Scientist: The target is 2-amino-4-hydroxy-6-hydroxymethyldihydropteridine pyrophosphokinase from the PVC group.

Target sequence: MVTAYIAFGSNLSDRNKNIQDAILLLKTHPKIKVIKTSSIIETEPEGGLKQGKFLNGAVKIETDLSARQLLQALQDVENKLGRERAVKNGPRTIDLDIIFYNDQTINEPDLIIPHPRWSQRSFVKDPIQEICE

Starting nanobody, numbered sequentially: QVQLQESGGGLVQAGGSLRLSCAASGSTGPFDLMGWYRQAPGKLRELVAAILLRGITAYADSVKGRFTISRDNAKNTVYLQMNSLKAEDTAVYYCNAERSYIPDDEDYWGQGTQVTVSS

All structures and binding changes here are computed predictions, not laboratory measurements.

What would you expect from changing the binder's L to I at position 33 and R to S at position 54?

Colleague: Expect much weaker binding. In the binder's CDR2 loop, R54 lies against target K17, hydrogen-bonds to N18 and forms a salt bridge with D21. Serine keeps only a hydrogen bond to D21. In CDR1, I33 retains target L24 but loses T28, and binder D32 loses its salt bridge to target K17. The lost charge pairs may explain the drop, and the starting design stays.

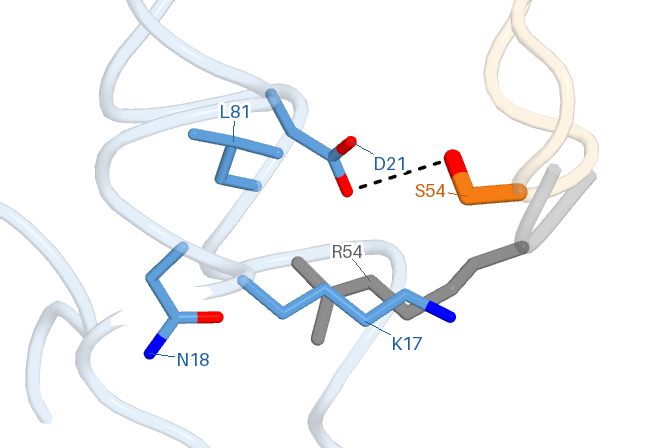
R to S at position 54, with the old side chain gray, the new one orange, and target K17, N18 and D21 blue. The close-ups each come from a single predicted structure, whose polar contacts are dashed; some don't hold up in repeat predictions, and the text doesn't count them.

Scientist: Does I to V at position 56, with I to L at position 102, compromise binding?

Colleague: No, it is a predicted improvement, and both substitutions carry forward. The smaller V56 keeps target K80 and trades L25 for L81. Position 102, in CDR3, only grazes target K27 and T37 either way, and binder R54 comes off target K17. These modest shifts don't clearly explain the gain.

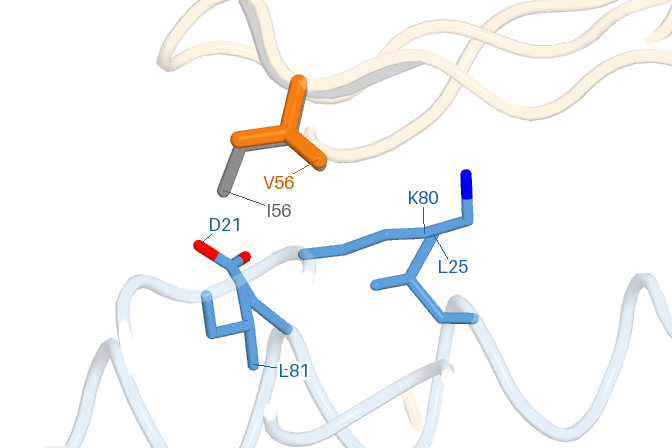
I to V at position 56, with target L25, K80 and L81.

Scientist: Is the mutant with R to E at position 54 and Y to E at position 101 a weaker or stronger partner?

Colleague: Weaker, the prediction suggests, so it is dropped. E54 pairs with target K17 but puts a negative charge beside D21, arginine's former partner. Binder Y101 rests on target Q20, I23, L24 and T37, whereas glutamate finds no lasting contact. Other CDR3 contacts rearrange too, so repulsion is only one possible cause.

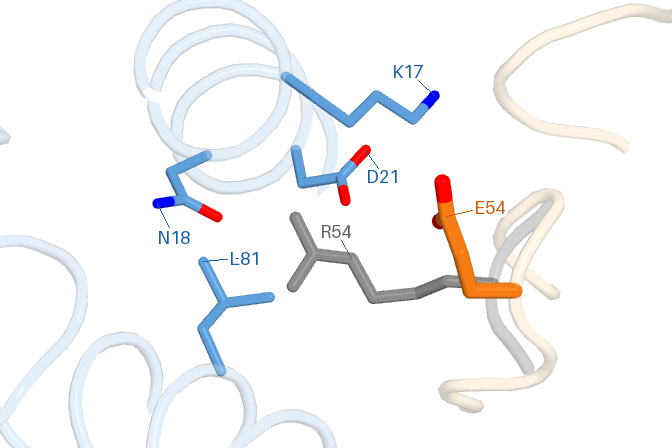
R to E at position 54, with target K17, N18 and D21.

Scientist: True or false: L to Y at position 53, with R to D at position 54, changes binding very little.

Colleague: False; predicted binding deteriorates sharply, and the mutant cannot be reliably placed on the target. Binder L53 only brushes target K17, so the likelier cause is replacing the arginine that engages target N18 and D21 with an acid, though tyrosine may contribute.

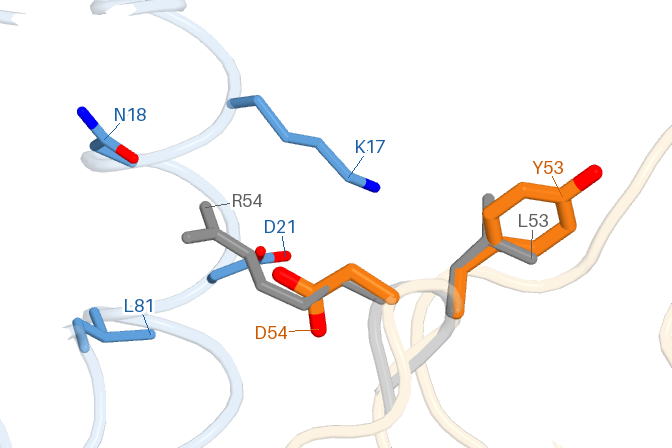
L to Y at position 53 and R to D at position 54, overlaid on the earlier pose with target K17, N18 and D21.

Scientist: Rank L to Y at position 52, plus R to F at position 54, against the running best.

Colleague: The running best is predicted to bind far more strongly. Its L52 nestles against target D21, L24 and L25, where tyrosine may be too bulky, and phenylalanine cannot reproduce arginine's salt bridge. The mutant's position is too uncertain to confirm either idea.

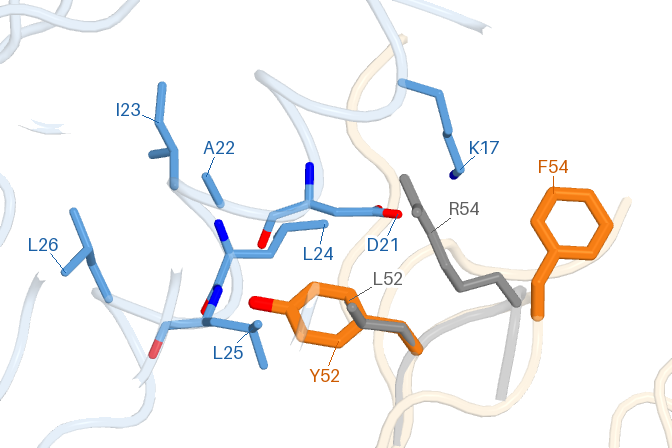
L to Y at position 52 and R to F at position 54, overlaid on the earlier pose with target D21, L24 and L25.

Scientist: What would you expect from A to V at position 58 and Y to H at position 101?

Colleague: Expect stronger binding; this becomes the running best. Binder A58 hardly reaches the target, while valine rests against target K80. H101 gives up tyrosine's contacts, but binder R54 gains target L81, despite nearing the like-charged R85, and binder V56 gains target E84. Closer CDR2 packing may outweigh the losses, although neither substitution is tested alone.

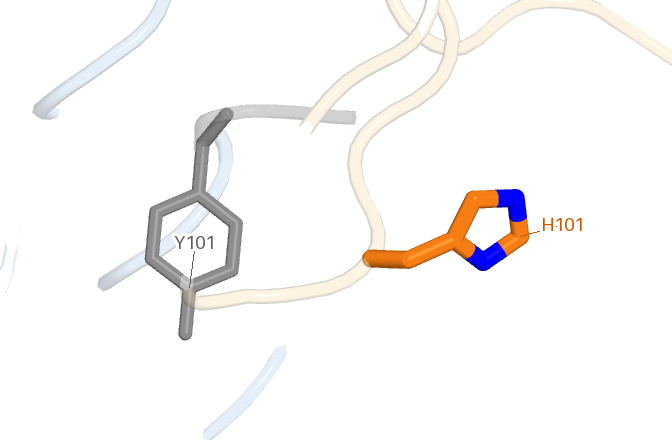
Y to H at position 101, with the old binder overlaid on the new pose and no target residue near enough to draw.

Scientist: Does D to Y at position 32, with T to D at position 57, compromise binding?

Colleague: Yes, severely, in the prediction. Binder position 32 exchanges a salt bridge with target K17 for packing against Q20. Position 57 keeps its hydrogen bond to target K80, which runs through the backbone. The lost charge pair is a plausible cause, though CDR3 contacts also shift.

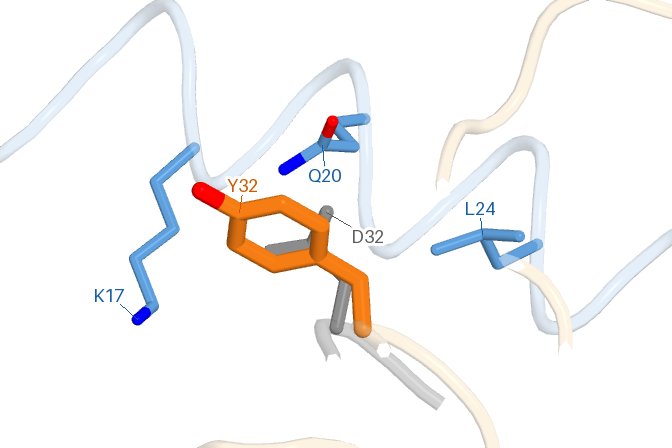
D to Y at position 32, with target K17, Q20 and L24.

Scientist: Is the mutant with L to I at position 33 and L to V at position 52 a weaker or stronger partner?

Colleague: Much weaker, as modelled. I33 still meets target L24, but the shorter V52 loses it while keeping D21 and L25. Binder R54 also loses target L81. Both new side chains branch closer to the backbone, so this hydrophobic patch may need leucine's shape and reach.

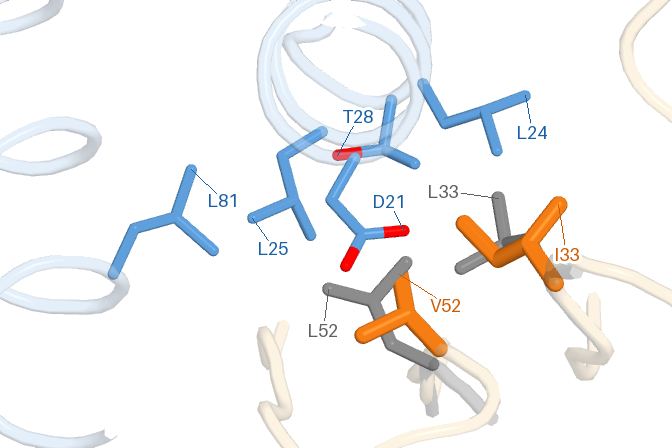
L to I at position 33 and L to V at position 52, with target D21, L24 and L25.

Scientist: True or false: L to R at position 33, with R to Y at position 54, leaves binding about the same.

Colleague: False; computed binding falls steeply, and no dependable arrangement emerges. Arginine would bring charge against the hydrophobic target L24, while tyrosine would remove the charge that complements target D21. Either could be costly.

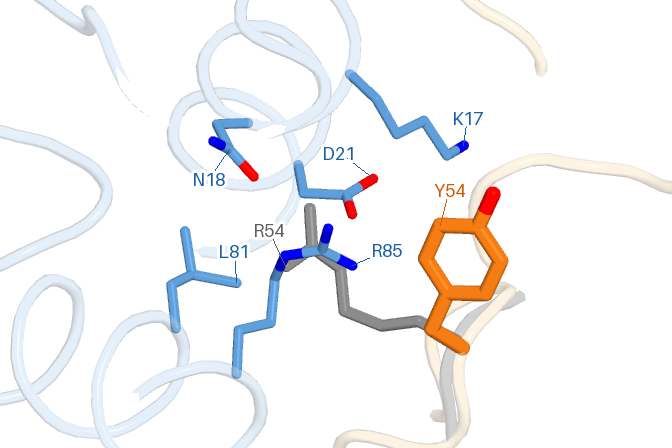
R to Y at position 54, overlaid on the earlier pose with target N18, D21 and L81.

Scientist: Which binds more strongly, the running best or the mutant with L to P at position 52 and D to L at position 105?

Colleague: The running best, by a wide predicted margin. The mutant has no trustworthy placement. Proline could distort CDR2 and sacrifice leucine's packing on the target helix, while L105 cannot keep aspartate's salt bridge to target K27.

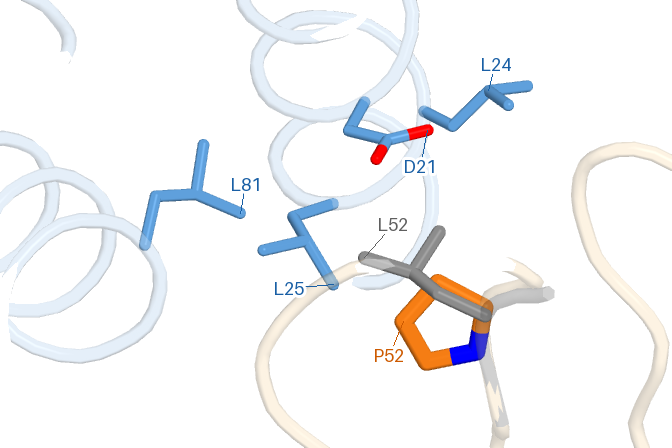
L to P at position 52, overlaid on the earlier pose with target D21, L24 and L25.

Scientist: What would you expect from R to Y at position 54 and V to Y at position 56?

Colleague: Expect far weaker binding. Y54 merely skims target D21, without arginine's salt bridge or its hydrogen bond to N18. Y56 leans on target L81 instead of K80 and E84. The rings apparently fail to make up for the lost interactions.

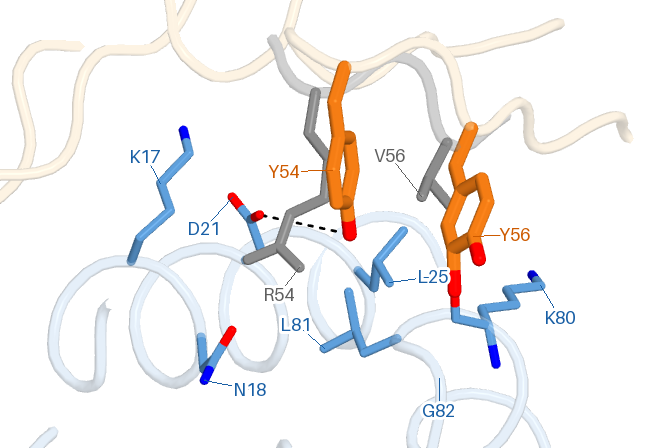
R to Y at position 54 and V to Y at position 56, with target N18, D21, K80 and L81.

Scientist: Does L to T at position 52, with V to T at position 56, compromise binding?

Colleague: Yes, predicted binding suffers greatly, and the new contacts are uncertain. Threonine is shorter and more polar than leucine, so it probably covers target L24 and L25 poorly. It also introduces a hydroxyl where valine lies against target K80 and E84.

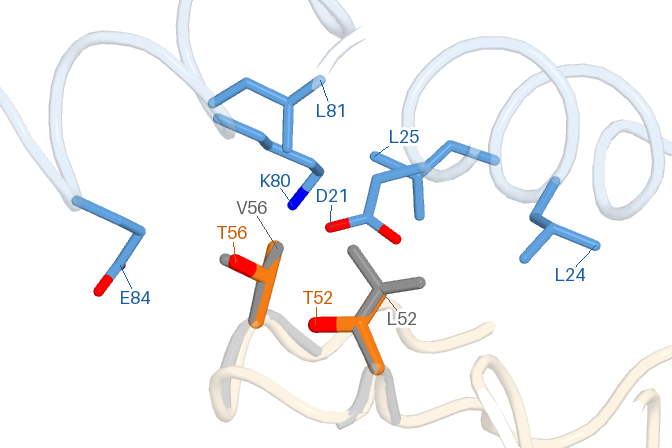
L to T at position 52 and V to T at position 56, overlaid on the earlier pose with target L24, L25, K80 and E84.

Scientist: Is the mutant with D to E at position 32 and R to D at position 54 a weaker or stronger partner?

Colleague: Far weaker, by prediction. E32 keeps the salt bridge to target K17, and D54 pairs with target K17 and R85. However, both acids sit near target D21, and that repulsion may outweigh the new salt bridges.

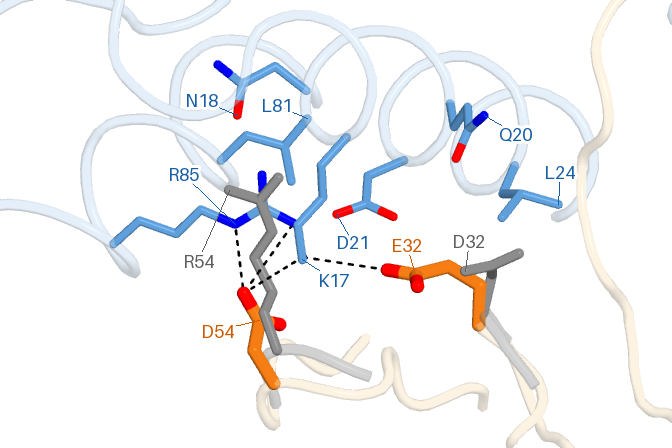
D to E at position 32 and R to D at position 54, with target K17, D21 and R85.

Scientist: True or false: L to Q at position 52, with L to I at position 53, changes binding very little.

Colleague: False; modelled binding is much worse, without a credible bound structure. Binder L53 is peripheral, so suspicion falls mainly on placing a polar amide against target L24 and L25.

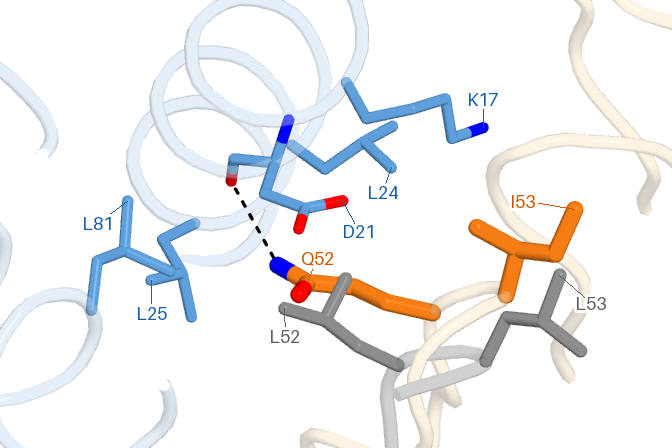
L to Q at position 52 and L to I at position 53, overlaid on the earlier pose with target K17, L24 and L25.

Scientist: Rank R to Y at position 54, plus V to Y at position 58, against the running best.

Colleague: The running best is expected to bind much more strongly, and the mutant's placement is unresolved. Y54 again removes the positive partner of target D21, and Y58 might crowd target K80, where valine fits.

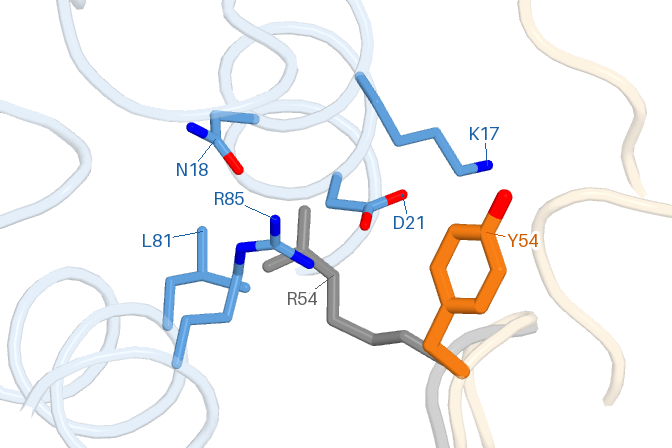
R to Y at position 54, overlaid on the earlier pose with target N18, D21 and R85.

Scientist: What would you expect from E to I at position 98 and D to F at position 105?

Colleague: Expect stronger binding, and both substitutions are kept. The two CDR3 acids give up salt bridges to target K27. I98 maintains contact with target L24, while F105 spreads across target I23, L24 and K27. Binder D32 gains a hydrogen bond to target Q20, though binder V58 leaves target K80. Burying this hydrophobic surface may be worth more than the charge pairs.

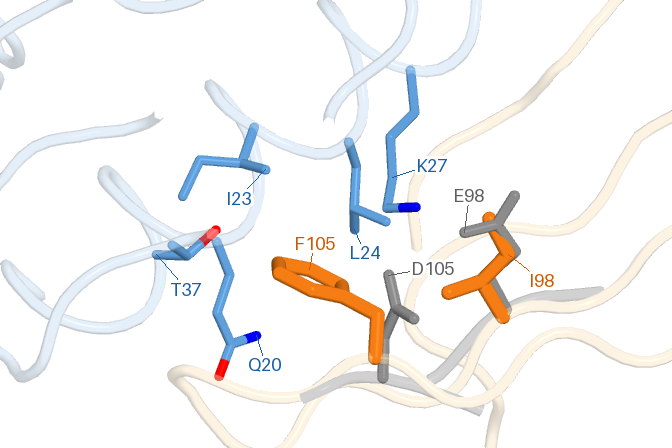
E to I at position 98 and D to F at position 105, with target I23, L24 and K27.

Scientist: Which design is best overall?

Colleague: That mutant, predicted to bind far better than the start, with a confidently modelled interface. It carries V56, V58, I98, H101, L102 and F105.

Final sequence: QVQLQESGGGLVQAGGSLRLSCAASGSTGPFDLMGWYRQAPGKLRELVAAILLRGVTVYADSVKGRFTISRDNAKNTVYLQMNSLKAEDTAVYYCNAIRSHLPDFEDYWGQGTQVTVSS

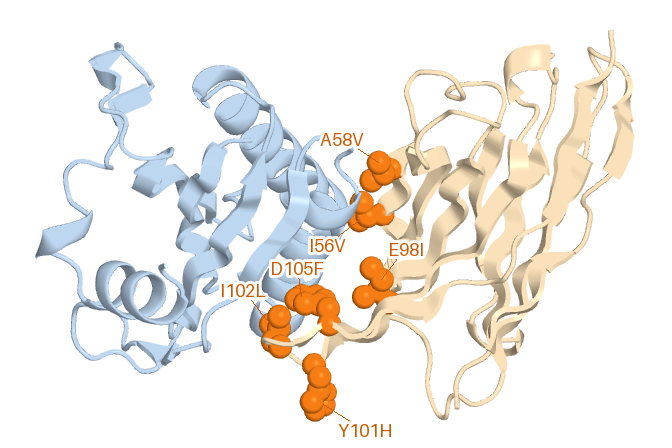
The final complex, with the target pale blue, the binder pale orange and the substituted side chains as orange spheres.

Scientist: What does this target want from a binder?

Colleague: The predictions favor hydrophobic cover for the target helix around I23, L24 and L25, supplied by binder L33, L52, I98 and F105. Beside that patch, they favor a long, positive R54 to meet target N18 and D21, and a small, polar D32 near target Q20. Binder V56 and the T57 backbone hold target K80, while binder L102 reaches target I19, Q20 and I40.

They disfavor acids near target D21, replacing binder R54, and shorter, polar or aromatic substitutes for binder L52. The salt bridges to target K27 and the contacts of binder Y101 appear dispensable. Because the substitutions all come in pairs, these preferences for individual positions remain inferences.